# An antibody against EssB/YukC, side chain by side chain

A phenylalanine stands on the face of a helix, with a tyrosine nearby and charged side chains around it. This is our site on EssB/YukC, a type VII secretion protein from Bacillus, and the binder is an antibody Fv. Every structure here is modelled, and every verdict on whether a mutation helps, hurts or preserves binding is computed, not measured.

Target sequence: MQTDPQYFLFWIHIGQGNSKEALDIARVLGDDRYIFTALVAYRNEIQNDDSLSAEEKQKQLDPIIKEMAKYEEKETTETSTNDSSD

Starting antibody: VH: EVKLVESGGGLVQPGGSLRLSCATSGFRFDLFNMAWVRQPPGKALEWLAFIRYLLQGETTDYSASVKGRFTISRDNSQSILYLQMNTLRAEDSATYYCARVSVEGTGLAYWGQGTLVTVSA VL: QVLMTQTPLSLPVSLGDQASISCRSSQSLSSPNQPIQLEWYLQKPGQSPKLLIYKVSNRASGVPDRFSGSGSGTDFTLKISRVEAEDLGVYYCFQSQYSPHTFGGGTKLEIK

This is the structural model for those sequences.
């Protein structure tokens, strides 16, 4: 179980639709799992924003998708395990 | 390179059980949603099951045809997806594919080559 | 459960023809707050399926621009402007908007 209060604040921001703030927290924590989760939420937030034109959506989505795609090409190491103390 | 390799298929009698494995490499497995899809010989694709990644709670969804008999699960430390198939029937005979969801939406962008399951007396 | 009905079941063509494949859902896939999660896949003989189109009209990476998707509500179409030999196989539509996710029955694109 994560005990750093920043992990709790991360989920509060996700639940409030503040994906940008959640992403900032995840980057400070340096935890790729939380960074990716915030990027997923941010992508969804932009996709669901009816105030944006298709062009405006694509402009905002392009950098998010590019960052998410870095995880498609990374090799996992066979000795790498998640630390339970994250 | 994203790679998905199914295994564990074979011949089994009705009422029997099999566990399929999908060994993955070339991506951060613990960050991606995964699915199982099957195809009986000469027939259409059928979506079976879906499992979300760790931080999304690893929650699951199933088609009506397999719910209660099949269990999707994942081992994030080994980067392996599983399908436990119980109470097998002749109509479960198919090639079974594992697939990974794309970063762009809910589409299945990466597929394995499949493993054949034959349920026959 | 959302039923996906494809027509035609078989589509014989000559190379260079335009081809059109229809997919109809049993209930609307349109949602005011989300893109429509409607995909098209191609399965070539002896191969695994490959994603062609996602979100109705977006081509997946490496898919030629002769493939196009369109539609809304319950009616969706895949068009191929000039059929090539490598386009032959079975095409599936797929909705991932509602659980359980469902494939159409397939359309076999084959030589006359």
């Amino acid at each position: 179980m994560q005990t750093d209060p920043q992990y709790f604040l991360f989920w509060i921001h996700i639940g409030q639709g503040n994906s940008k703030e959640a992403l900032d927290i995840a980057r400070v924590l340096g935890d790729d799992r939380y960074i990716f989760t915030a990027l997923v939420a941010y992508r969804n937030e932009i996709q669901n924003d009816d105030s944006l034109s298709a062009e405006e959506k694509q402009k905002q989505l392009d950098p998010i998708i590019k960052e998410m795609a870095k995880y498609e090409e990374k090799e996992t190491t066979e000795t790498s395990t998640n630390d339970s103390s994250d | 390179e994203v790679k998905l390799v199914e295994s564990g298929g074979g011949l089994v009698q009705p009422g029997g059980s099999l566990r399929l494995s999908c060994a993955t490499s070339g991506f951060r497995f613990d960050l991606f949603n995964m699915a199982w899809v099957r195809q009986p010989p000469g027939k259409a694709l059928e979506w079976l099951a879906f499992i979300r990644y760790l931080l999304q709670g690893e929650t699951t969804d199933y088609s009506a045809s397999v719910k209660g008999r099949f269990t999707i699960s994942r081992d994030n430390s080994q980067s392996i997806l599983y399908l436990q198939m119980n109470t097998l029937r002749a109509e479960d005979s198919a090639t079974y594919y594992c697939a990974r969801v794309s970063v762009e939406g809910t589409g299945l962008a990466y597929w394995g080559q499949g493993t054949l399951v034959t349920v026959s007396a | 459960q959302v039923l996906m009905t494809q027509t035609p079941l078989s589509l014989p063509v000559s190379l260079g023809d335009q081809a059109s494949i229809s997919c109809r859902s049993s209930q609307s896939l349109s949602s005011p707050n989300q893109p429509i999660q409607l995909e098209w896949y191609l399965q070539k003989p002896g191969q695994s399926p490959k994603l062609l189109i996602y979100k109705v009209s977006n081509r997946a990476s490496g898919v030629p621009d002769r493939f196009s998707g369109s539609g809304s509500g319950t009616d969706f179409t895949l068009k191929i402007s000039r059929v090539e030999a490598e386009d032959l196989g079975v095409y599936y539509c797929f909705q991932s908007q509602y659980s359980p996710h469902t494939f159409g029955g397939g359309t076999k694109l084959e030589i006359k």

Antibody residues carry HC or LC, for heavy or light chain, and are numbered sequentially along each chain. Residues without a prefix, such as that phenylalanine, F36, belong to the target.

## The heavy-chain loops around F36 and E72

We begin with HC R28W and LC N33T. In CDR-H1, HC R28 forms a salt bridge with D32 and lies against Y71 and K74, while LC N33 grazes N48 and D50. The variant ranks better and becomes the running best. The pose shifts: the tryptophan spreads across D32, R33, F36, Y71 and K74, and LC T33 makes a backbone hydrogen bond to K57. A broad ring plausibly suits this patch, though either mutation could be responsible.

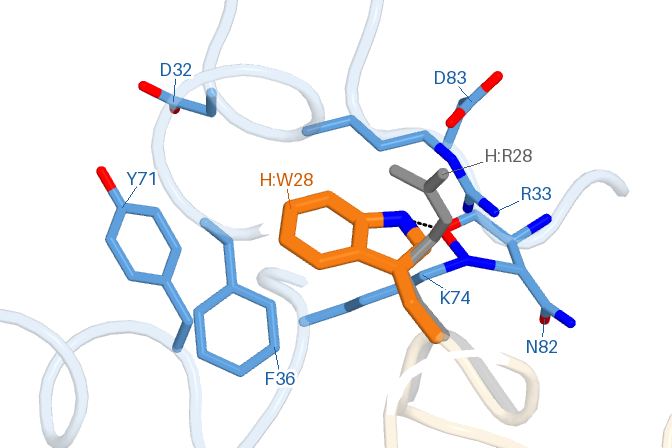
HC R28W near D32, R33, F36, Y71 and K74, with the old binder laid onto the new pose, the old side chain gray, the new one orange and target residues blue. These views use one predicted model apiece and draw its polar contacts as dashes; a bond that most other predictions lack is treated as absent in the text.

Next come HC R100Y and HC Y110G, both in CDR-H3. The arginine holds E72 by a salt bridge and a hydrogen bond to its backbone; the tyrosine only brushes E72 and E73. This pair ranks worse. HC Y100 hardly reaches E72 and HC G110 has no steady contact, so the missing positive charge is a likely cost.

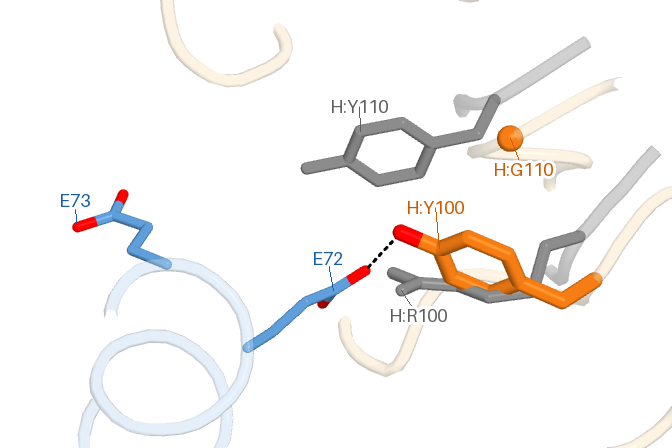
HC R100Y and HC Y110G near E72 and E73.

HC F32M replaces a ring resting against F36, and LC P35V replaces a proline that skims A54. The pair is predicted to be tolerated, and the running best stays. Methionine still meets F36, and valine reaches A54 and Q58, without a net gain.

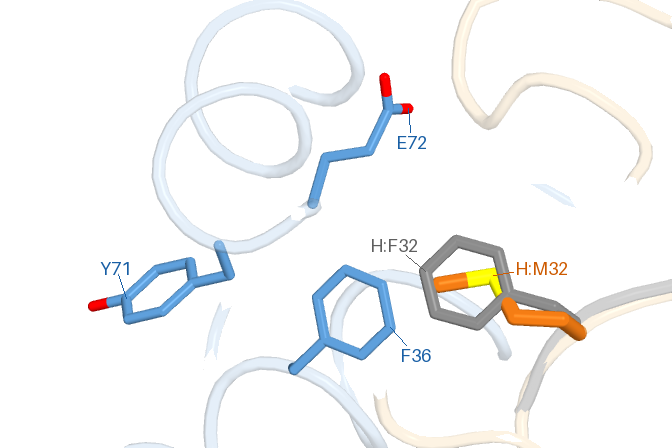
HC F32M near F36, Y71 and E72.

Now we combine HC F32I, at that same F36 contact, with HC V103R. The valine nestles among F36, M68, A69 and E72, and its backbone hydrogen-bonds to R43 and E72. The variant ranks far worse, and no reliable pose emerges. A long, charged side chain may fit poorly in this largely nonpolar spot, but the isoleucine could also be at fault.

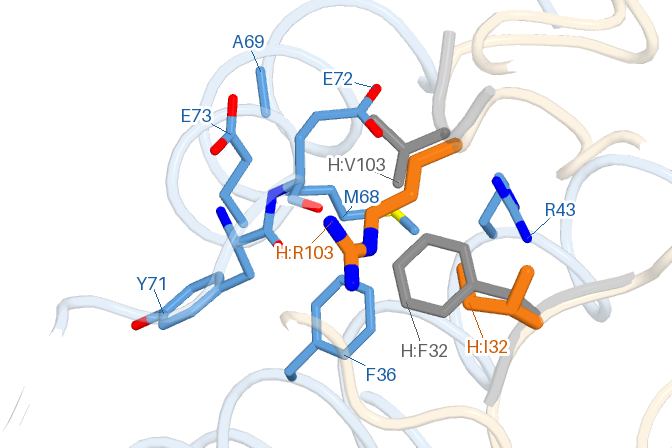
HC V103R and HC F32I near F36, R43, M68, A69 and E72, with the variant laid onto the earlier pose.

HC D30E lengthens an acid paired with R33, while HC F32L puts leucine in place of the ring against F36. Together they are predicted to be damaging. Both contacts survive, but HC V103 loses A69 and its backbone bond to E72, perhaps because the neighboring loop packs differently.

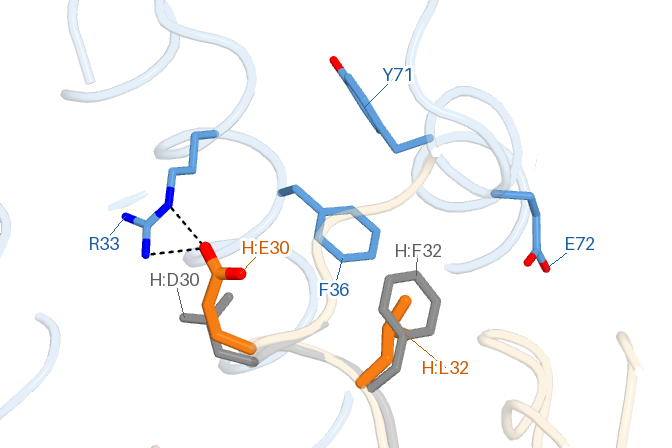
HC F32L and HC D30E near R33, F36, Y71 and E72.

With HC W28T and HC Y53F, we shrink the tryptophan covering F36 and Y71 and remove the hydroxyl from a CDR-H2 tyrosine touching V40. The predicted damage is large, and the complex cannot be placed with confidence. Threonine presumably covers too little of the patch, although the two changes are not separated.

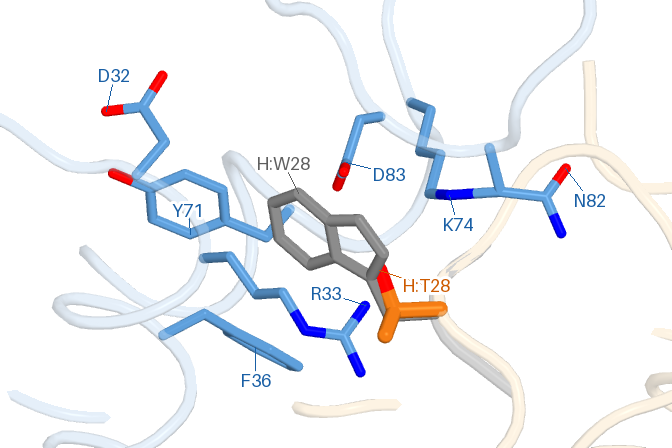
HC W28T near D32, R33, F36, Y71 and K74, with the variant laid onto the earlier pose.

HC W28Y offers that patch a smaller aromatic ring, alongside HC L55V, at a leucine that just reaches T37. This ranks far worse. In a shifted pose, the tyrosine keeps Y71 and K74 but gives up D32, R33 and F36, while the valine meets W11 and T37. The extra breadth of tryptophan may be what spans the patch.

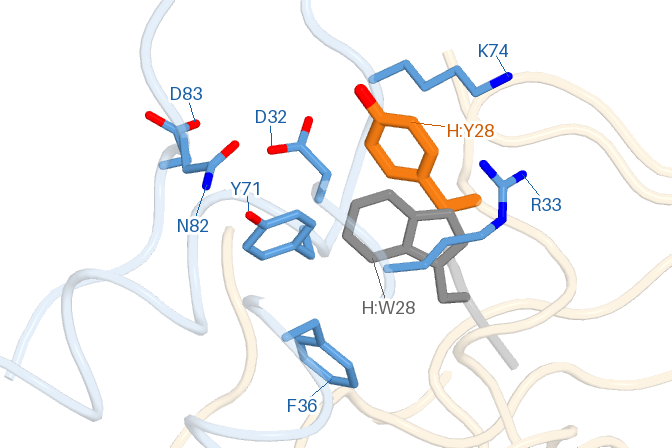
HC W28Y near D32, R33, F36, Y71 and K74.

HC L31I alters a leucine lying against F36 and T37, and HC R100A removes the charge facing E72. The pair is predicted to be severely damaging, with no dependable pose. Alanine cannot form the salt bridge, and isoleucine's branching near the backbone may add to the trouble.

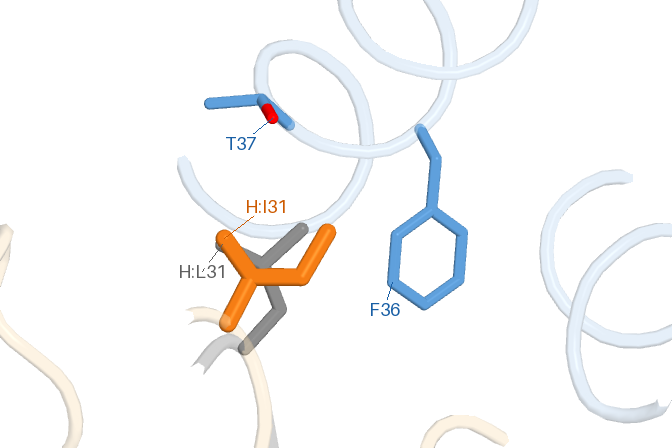
HC L31I near F36 and T37.

HC L31F enlarges the same leucine, and HC Y110A trims the tyrosine at the edge of E72 and E73. The result ranks far worse. The phenylalanine touches R33 and F36, and the alanine makes no lasting contact. These modest differences do not explain so large a fall.

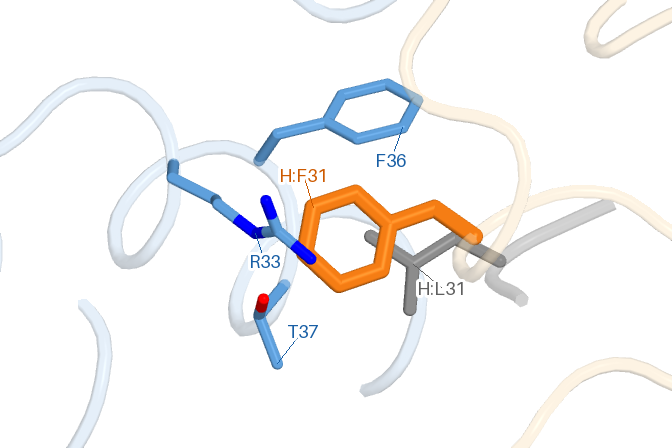
HC L31F near R33, F36 and T37.

## CDR-L1, CDR-H1 and their neighbors

HC R100K swaps the base that holds E72, and LC P35I replaces the proline skimming A54. The combination is predicted to be advantageous and becomes the running best. Lysine preserves both bonds to E72, while isoleucine settles against K57 and Q58. It may gain by covering the nonpolar stems of those side chains, although valine here, with a different partner mutation, brings no gain.

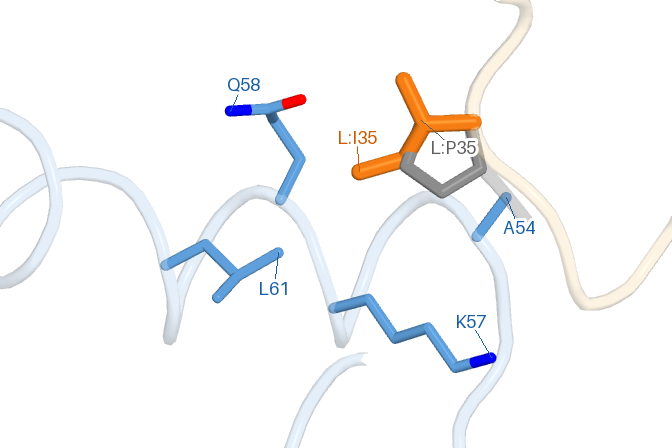
LC P35I near A54, K57, Q58 and L61.

HC G26S changes a glycine whose backbone bonds to that of K74, and HC D30E again lengthens the acid facing R33. The ranking is essentially unchanged, so neither is carried forward. Both interactions persist, which suggests that the charge at HC 30 matters more than its exact reach.

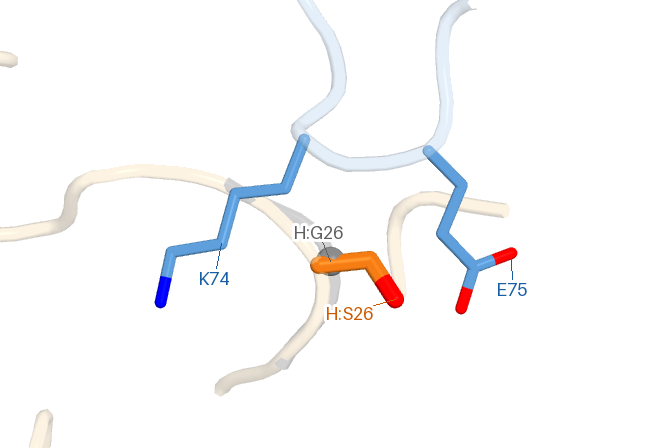
HC G26S near K74 and E75.

Consider HC F27Y with LC P32K. The phenylalanine lightly touches E72, E73 and K74, and the proline shares a backbone hydrogen bond with A54. Both mutations are predicted to be tolerated together, and the running best stands. The contacts stay as they are, probably because neither side chain does much at the interface.

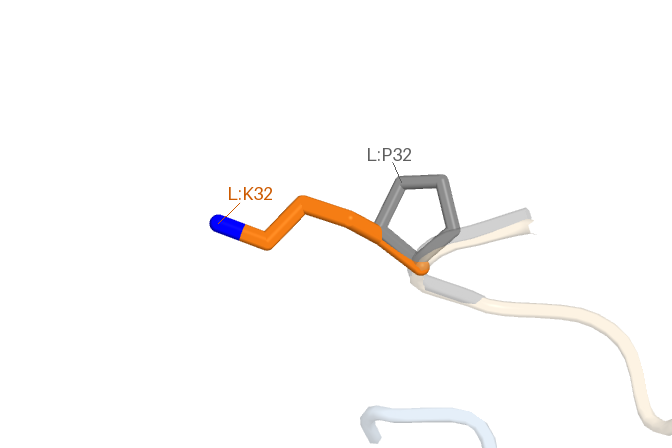
LC P32K, with no target residue close enough to be drawn.

HC L31G and HC K100G remove the side chains that meet F36 and E72, respectively. This variant ranks far worse. HC G31 only grazes F36 and V40, HC G100 has no stable contact, and HC S102 and HC V103 lose hydrogen bonds to E72. Lost packing, lost charge and floppier loops could all contribute.

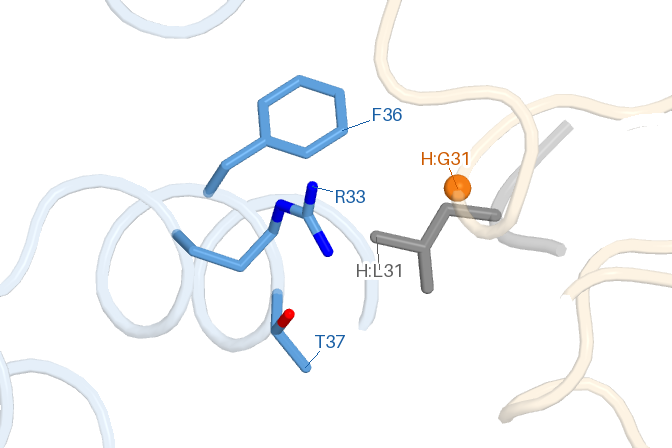
HC L31G near R33, F36 and T37.

HC D30N neutralizes the partner of R33, while HC F32P replaces the ring that now touches both F36 and E72. The prediction is that the pair is damaging. Asparagine keeps a hydrogen bond to R33 without the salt bridge, and proline loses steady contact with the target. Both central parts of the site appear less well held.

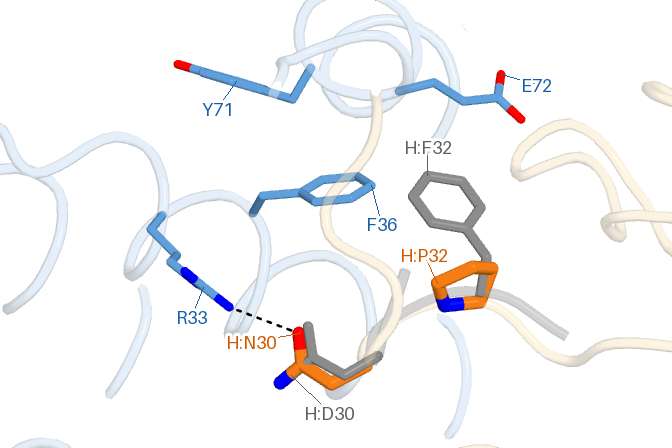
HC F32P and HC D30N near R33, F36, Y71 and E72.

HC G26L adds bulk at the backbone contact with K74, and HC Q56R replaces a glutamine hydrogen-bonded to N44. The variant ranks about level and is set aside. The bond to K74 remains, as it needs no particular side chain, and arginine both bonds to N44 and leans against it.

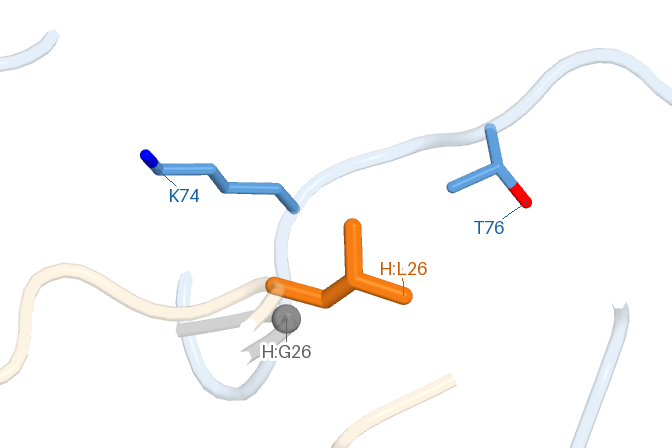
HC G26L near K74 and T76.

## CDR-H2, CDR-H3 and the helices they face

HC Y53D puts an acid in place of the tyrosine against V40, and HC K100R restores arginine opposite E72. This ranks better, giving a new running best. The aspartate forms a salt bridge with R43, HC L55 comes to lie along T37, V40 and A41, and the arginine bonds to E72 just as lysine does. The short acid plausibly supplies a countercharge while letting CDR-H2 settle closer.

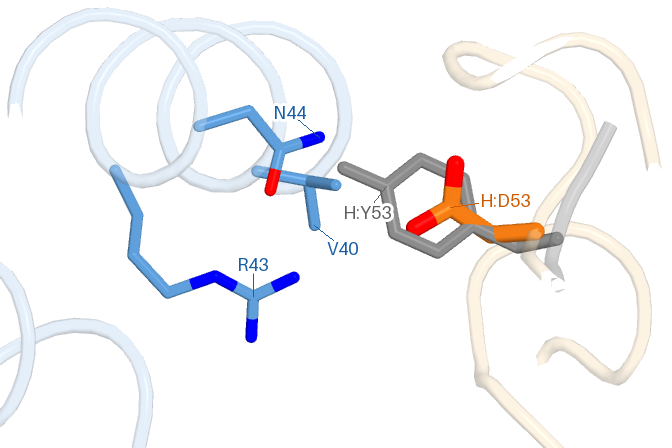
HC Y53D near V40, R43 and N44.

HC D53Y exchanges that partner of R43 for tyrosine again, together with HC G26F at the K74 backbone contact. The variant ranks worse. The phenylalanine keeps the backbone bond and touches T76, but the tyrosine returns to V40, and both the salt bridge and the HC L55 packing disappear. Since serine and leucine are tolerated at HC 26, suspicion falls mainly on losing the aspartate.

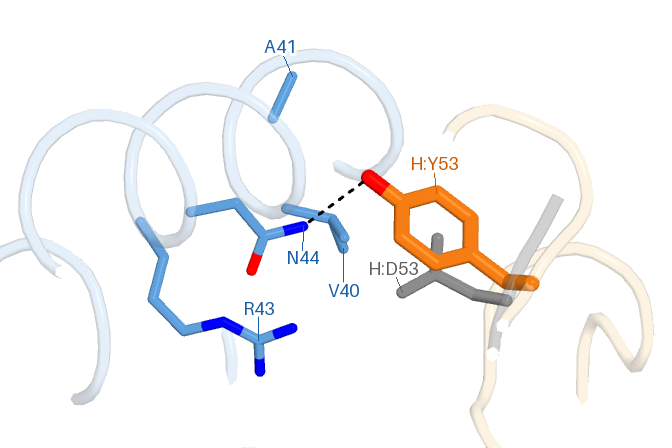
HC D53Y near V40, A41, R43 and N44.

HC V103F enlarges the valine among F36, M68, A69 and E72, and LC K55A shortens a CDR-L2 lysine that brushes Q58 and I65. The pair is predicted to be tolerated, with no gain to carry forward. The ring trades F36 for I65 and keeps the other packing partners, while the alanine drops out of contact. This spot seems to have room for a larger nonpolar group.

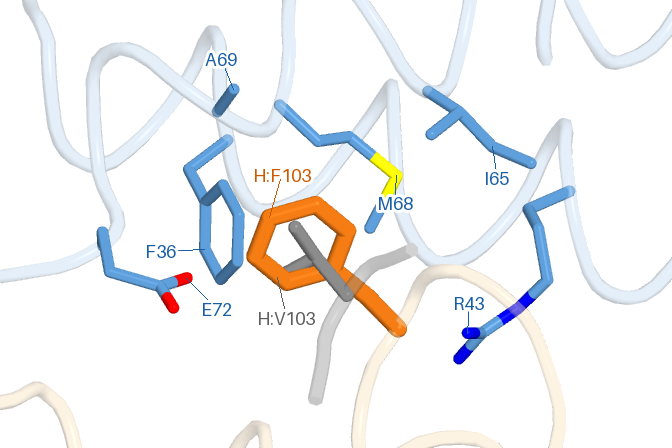
HC V103F near F36, R43, I65, M68, A69 and E72.

## The interface as a whole

The best design overall carries HC R28W, HC Y53D, LC N33T and LC P35I, with arginine back at HC 100. It ranks far better than the start, and its interface is predicted with confidence.

Final antibody: VH: EVKLVESGGGLVQPGGSLRLSCATSGFWFDLFNMAWVRQPPGKALEWLAFIRDLLQGETTDYSASVKGRFTISRDNSQSILYLQMNTLRAEDSATYYCARVSVEGTGLAYWGQGTLVTVSA VL: QVLMTQTPLSLPVSLGDQASISCRSSQSLSSPTQIIQLEWYLQKPGQSPKLLIYKVSNRASGVPDRFSGSGSGTDFTLKISRVEAEDLGVYYCFQSQYSPHTFGGGTKLEIK

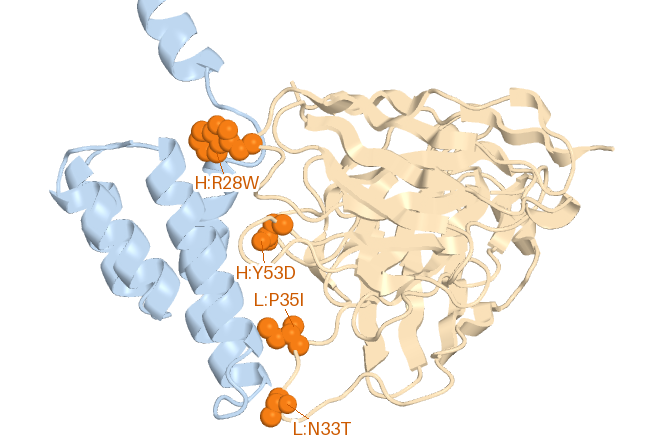
The whole final complex, with the target pale blue, the binder pale orange and side chains that differ from the start as orange spheres.

So what does this target want? With the caution that mutations come in pairs, the predictions favor broad nonpolar cover around F36: tryptophan at HC 28, leucine at HC 31, phenylalanine or methionine at HC 32, and valine or phenylalanine at HC 103, beside M68 and A69. Around that core they favor matched charges, with arginine or lysine at HC 100 for E72, an acid at HC 30 for R33, and aspartate at HC 53 for R43, which goes with closer packing by HC L55. LC T33 and LC I35 extend the interface to K57 and Q58.

There appears to be more freedom at HC 26, HC 27 and LC 32, where contact is light or runs through the backbone. The predictions argue against shrinking the tryptophan, replacing HC L31, putting a charge at HC 103, or leaving E72 without a positive partner.